Scientist: A glutamate on a strand of our target, methylglyoxal synthase from Methanosarcinales, faces both an acidic and a basic side chain of an 83-residue minibinder.

The target is: MFYEQDLNIKCDQICMGELTVKIHIALVVQEGMKDNLQKLVNEHKTVLSNNYIVSTKGTADYLHENTEIIVTEIVNSGQEGGDISIANMLLEGDIDVAIFLLNPIRYFPHCQDAYALMRVCNFKNIPLAMNMKTAGLILSNISRES

The starting binder is: SEEERIERLVRRLERILSEAGDVTIEVDEEDGMVEVELVARAPDGRILATDVPSTYLKNLEVLVENARYFRDRFKRRLERARQ

In silico complex, binder last:
Amino acid sequence: MFYEQDLNIKCDQICMGELTVKIHIALVVQEGMKDNLQKLVNEHKTVLSNNYIVSTKGTADYLHENTEIIVTEIVNSGQEGGDISIANMLLEGDIDVAIFLLNPIRYFPHCQDAYALMRVCNFKNIPLAMNMKTAGLILSNISRES
Amino acid sequence: SEEERIERLVRRLERILSEAGDVTIEVDEEDGMVEVELVARAPDGRILATDVPSTYLKNLEVLVENARYFRDRFKRRLERARQ
């Protein structure tokens, strides 16, 4: 009996209180950055839960298994190199904010993908975080506007 | 039932998305994934545009809530391909 009433109460509260436009946040981490991703989620759970999340399969699996964050869209269905998929979405205006946590140890082998993301975000004037401090500043700014 | 709920959500998603292109929705209950394929073809069969949004099956309601966004995103992609 509790689950039906609890679900209805949560739905009503969301419908009554939600007048803000949600944005699309790309949230991607390279291998080795999952502890940092967990910390970012713990510190910014509300803003990440209240907006649409786009991520690569590896990041989405981690979020799905270890957090309550809902991943709206998983890129790279059948393709490797989800960073290219994210860059295309950025070019098309489908992503409002990009958080791409790079592994500094492996950064050089993948720097062309990161460079492409930087060029696209600069061209489209989209906020890009490539480290934890910048991600925190961006997510805090989104929370302030909520 | 859960199966009936999934079927209803899939039909609603397909109905909205078919306004923009040929749509195929694949639900994999064992993997817990849903994949949506949108395709537009020229009369000669060439693919003009494609889009493949996917997520976890448990997030299917979120896909339905965003269905018009995915429809409009695909329409924009198709318009660019025709230019």

Colleague: That is target E73, near binder D51 and R73. All structures and binding effects here are predictions, and experiments might disagree. Each variant carries substitutions in the template, the best binder so far.

Scientist: What do T55→D, N59→Y and R73→E do?

Colleague: The modelled interaction gets much weaker, with no reliable placement of the binder. T55 and N59 originally hydrogen-bond to the backbone of target V71, while R73 forms a salt bridge with target E73. Reversing that charge probably brings repulsion, though no substitution is isolated.

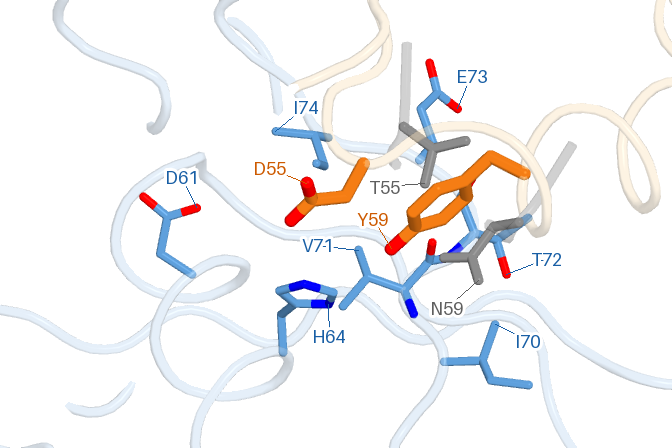
N59→Y and T55→D are overlaid on the template's pose near target I70 and V71, with old side chains gray, new ones orange and target residues blue. Each close-up shows one of several predicted models, with close polar atoms joined by dashes; the discussion ignores those that don't recur across predictions.

Scientist: And K58→R, R76→I and R80→K?

Colleague: Again the modelled interaction is far weaker, and the binding position is uncertain. In the template, K58 contacts target H64, while R76 and R80 pair with target D94 and E92. Isoleucine cannot form a salt bridge, which may contribute.

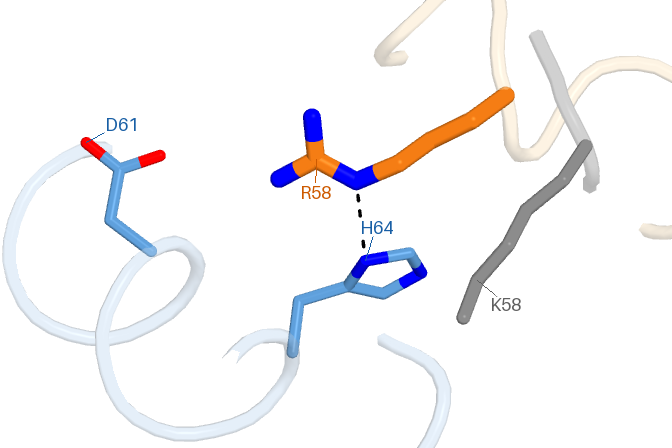
K58→R is shown beside target D61 and H64.

Scientist: How about P53→M with Y69→E?

Colleague: Predicted strength is about the same, so the template stays. Methionine rests against target E73 as proline does, and glutamate replaces tyrosine's packing on target H24 with a hydrogen bond. The binder shifts and loses hydrogen bonds from K58 and N59, perhaps offsetting any gain.

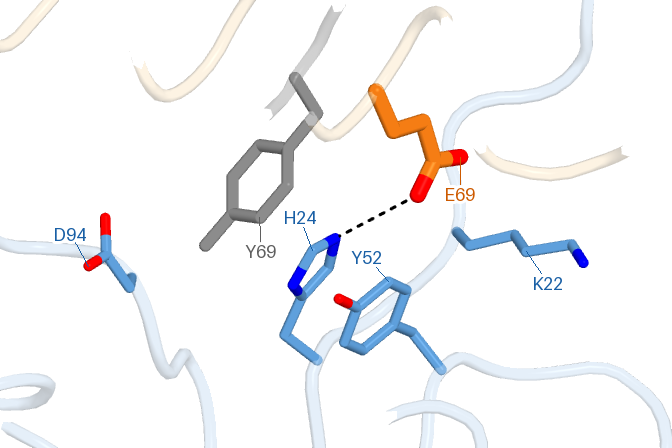
Y69→E appears with target K22, H24, Y52 and D94.

Scientist: What about T50→R, on the third strand?

Colleague: The modelled interaction is essentially unchanged, and the substitution is dropped. Neither side chain keeps hold of the target, although binder K58 loses its hydrogen bond to target H64.

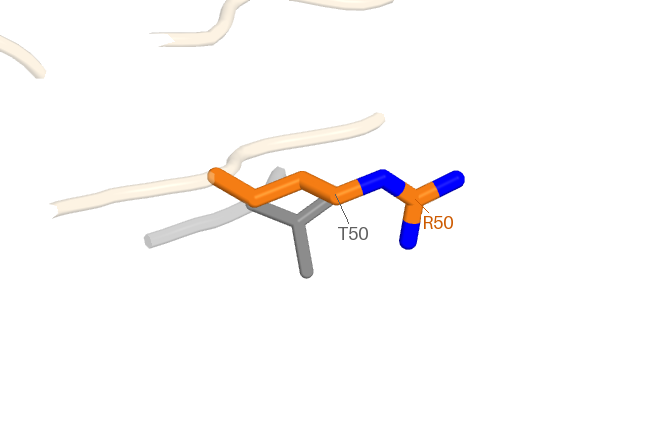
T50→R is shown with no target residue close enough to draw.

Scientist: Suppose we combine K58→R, L63→I and F70→I?

Colleague: The modelled interaction gets stronger, and this becomes the template. In the loop, arginine keeps lysine's contacts with target H64 and adds a hydrogen bond to its backbone. Binder positions 63 and 70 make little contact before or after. The binder shifts, pairing its E65 with target K22 and separating its D51 from target E73. Any of these could help, but arginine at 58 is evidently tolerated.

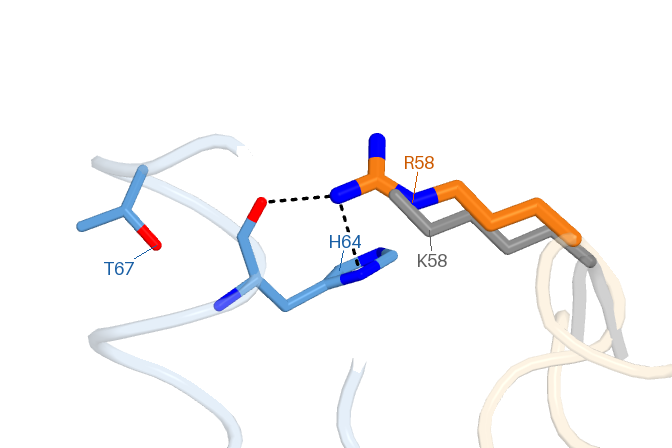
K58→R is shown with target H64 and T67.

Scientist: What happens with M33→W and S54→I?

Colleague: They make the modelled interaction much weaker. Tryptophan loses methionine's packing against target I74. Isoleucine keeps the backbone-to-backbone hydrogen bond with that residue but lacks serine's hydroxyl for a second bond. The salt bridge to target K22 also goes, and either substitution could be responsible.

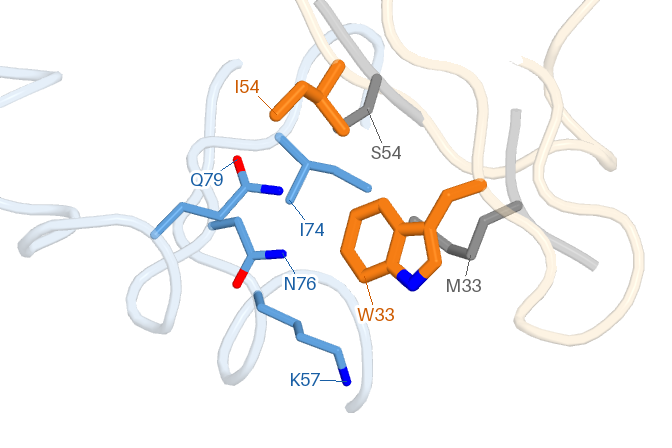
S54→I and M33→W appear near target K57, I74 and N76.

Scientist: And E29→R with T55→V?

Colleague: The predicted interaction weakens sharply. Binder position 29 has no lasting contact either way, which points toward 55. Valine resembles threonine in shape but has no hydroxyl, so the hydrogen bond to the backbone of target V71 disappears. That is the likelier cause.

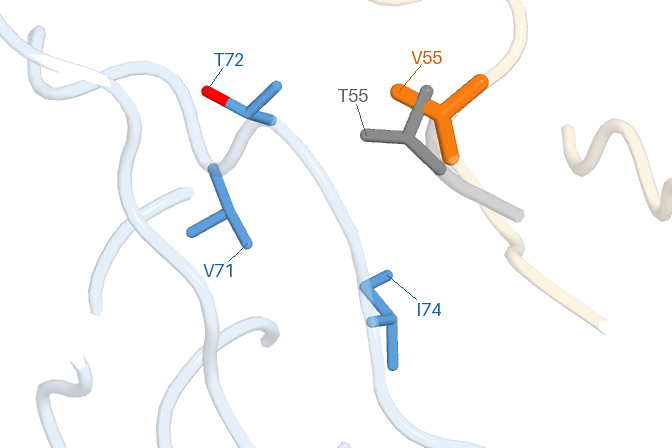
T55→V is shown against target V71, T72 and I74.

Scientist: What comes of R58→Y, N59→T and R73→M?

Colleague: A far weaker modelled interaction, without a dependable bound arrangement. The replaced residues bond to target H64, V71 and E73, respectively. Neutral methionine cannot preserve the salt bridge, but the loop substitutions may matter too.

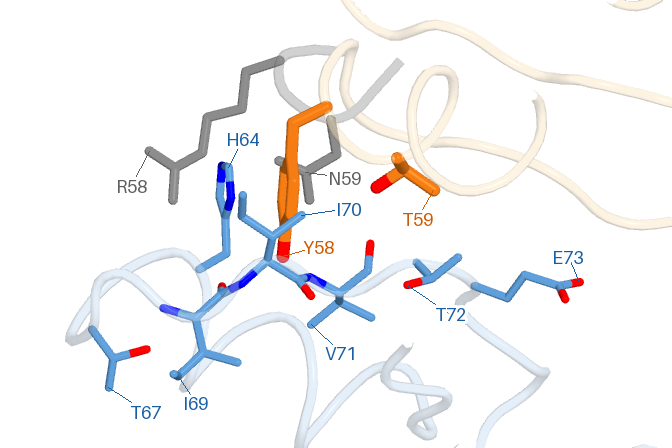
R58→Y and N59→T are overlaid on the template's pose near target H64, I70 and V71.

Scientist: How does M33→L with P53→M fare?

Colleague: The modelled interaction strengthens, and both enter the template. Leucine lies against target K57 instead of I74, while M53 keeps the packing on target E73. As the binder shifts, its T55 switches backbone partners from target V71 to T72. P53→M appeared earlier in a neutral pair, so leucine or the combination may matter, but the mixed contact changes don't settle it.

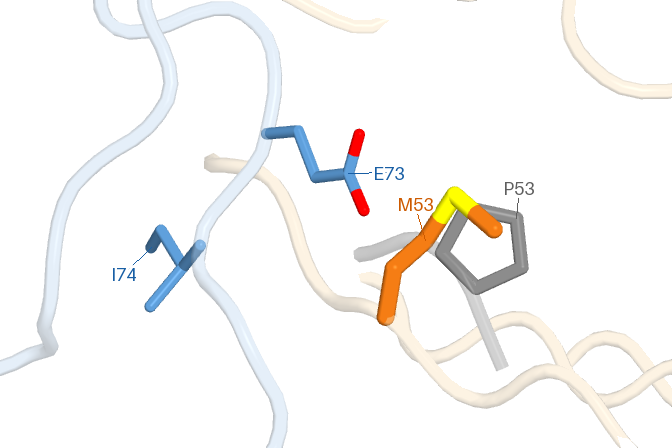
P53→M appears beside target E73 and I74.

Scientist: What about L33→K, S54→T and R73→Y?

Colleague: Predicted binding gets much weaker, and the new contacts cannot be trusted. In the template, L33 and S54 touch target K57 and I74. Lysine might repel target K57, and tyrosine cannot replace arginine's charge beside target E73 and D94.

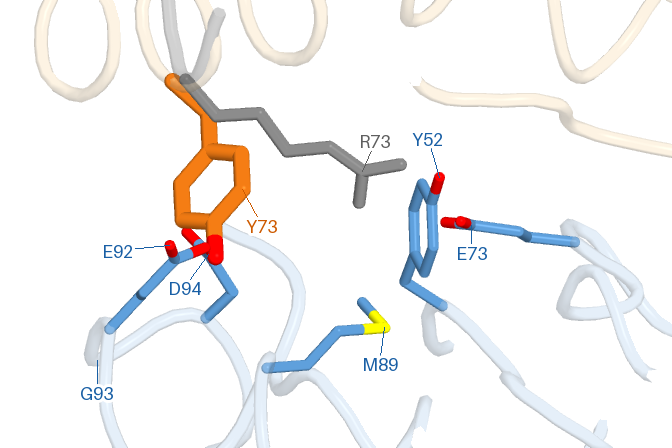
R73→Y is overlaid on the template's pose near target Y52, E73 and D94.

Scientist: And I63→F alone?

Colleague: It gives a stronger modelled interaction and joins the template. The contacts don't explain why: isoleucine sits against target T72, whereas phenylalanine only grazes it from the second helix.

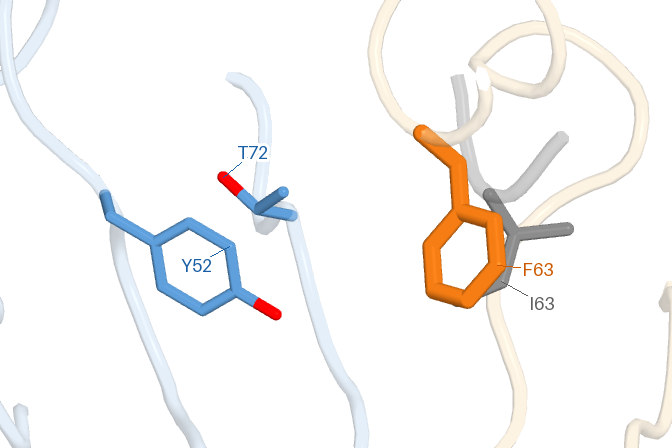
I63→F is shown with target Y52 and T72.

Scientist: What does V52→A do?

Colleague: The modelled interaction holds about steady, and valine stays. Both side chains meet target N76 from the third strand, suggesting that valine's extra bulk adds little.

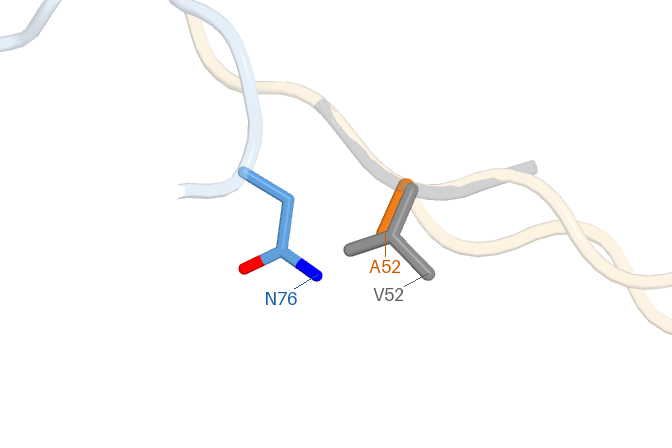
V52→A appears next to target N76.

Scientist: How about T55→F with I70→H?

Colleague: Together they weaken the modelled interaction. Phenylalanine loses threonine's hydrogen bond to the backbone of target T72. Histidine gains one to target Y52, but binder Y69 loses its bond to target H24. This again suggests a role for the hydroxyl at 55, without isolating it.

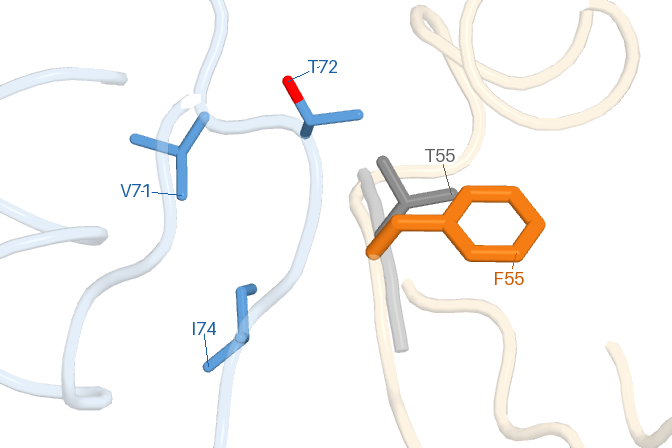
T55→F is shown beside target V71, T72 and I74.

Scientist: What follows from F63→W, Y69→A and R76→N?

Colleague: The modelled interaction becomes far weaker, and no convincing complex emerges. The template's Y69 packs against target H24 and Y52 and hydrogen-bonds to target H24 and D94. Alanine removes both ring and hydroxyl, while asparagine lacks R76's charge for target D94. Both losses plausibly hurt, and tryptophan's share is unknown.

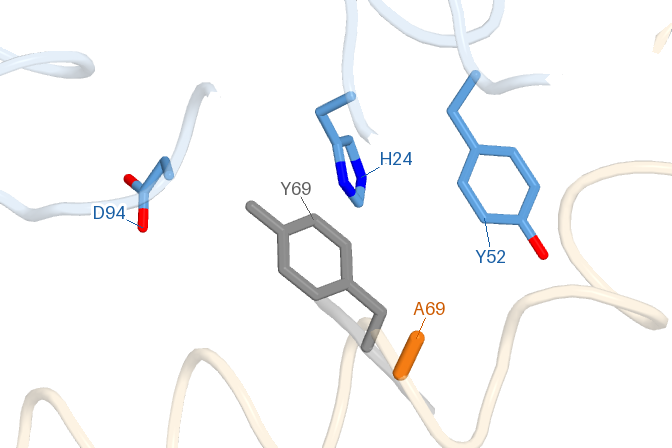
Y69→A appears with target H24, Y52 and D94.

Scientist: And R68→A?

Colleague: There is no appreciable change in predicted strength, so the template stands. Neither residue at this helix position consistently reaches the target.

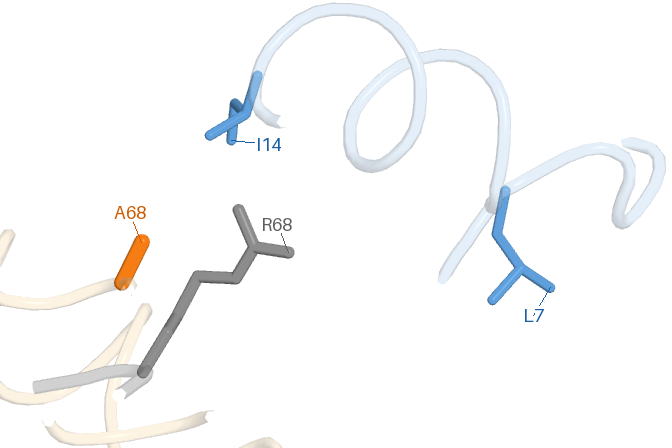
R68→A is shown with target L7 and I14.

Scientist: What about R58→S and F63→H?

Colleague: The modelled interaction gets weaker. Serine only brushes target H64, giving up arginine's two hydrogen bonds. Histidine gains a bond to the backbone of target T72, while binder L33 and Y69 lose contacts. The losses apparently outweigh the gains, though either substitution could contribute.

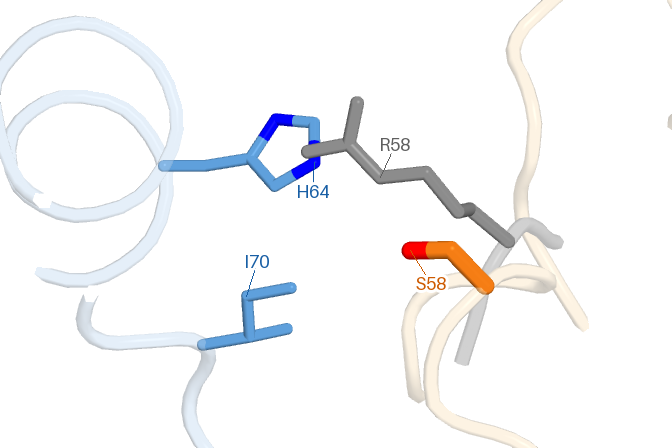
R58→S appears near target H64 and I70.

Scientist: Which design is best overall?

Colleague: The template carrying M33→L, P53→M, K58→R, L63→F and F70→I relative to the start. Its modelled interaction is much stronger than the starting binder's, and its interface is confidently predicted.

Its sequence is: SEEERIERLVRRLERILSEAGDVTIEVDEEDGLVEVELVARAPDGRILATDVMSTYLRNLEVFVENARYIRDRFKRRLERARQ

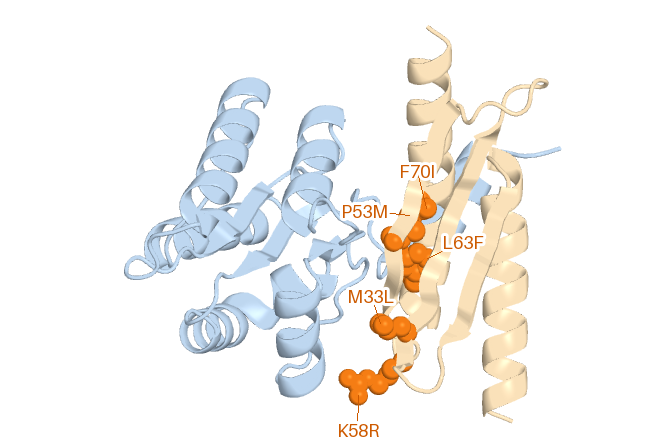
The whole complex shows the target in pale blue and the binder in pale orange, with side chains that differ from the start as orange spheres.

Scientist: So what does this target want from a binder?

Colleague: The predictions favor a strand that bonds to the target's backbone, with small hydroxyl-bearing S54 and T55 meeting target I74 and T72. Binder Y56, never varied, sets its ring against target A60, H64 and I74. Nearby, they favor a long hydrogen-bond donor at 58 for target H64 and an aliphatic side chain at 33.

Along the binder's second helix, they favor phenylalanine at 63, tyrosine at 69 against target H24 and Y52, and arginines at 73, 76, 77 and 80 facing acidic target E73, D94 and E92. They argue against removing those positive charges, dropping the strand's hydroxyls or shortening 58, though these warnings all come from combined substitutions.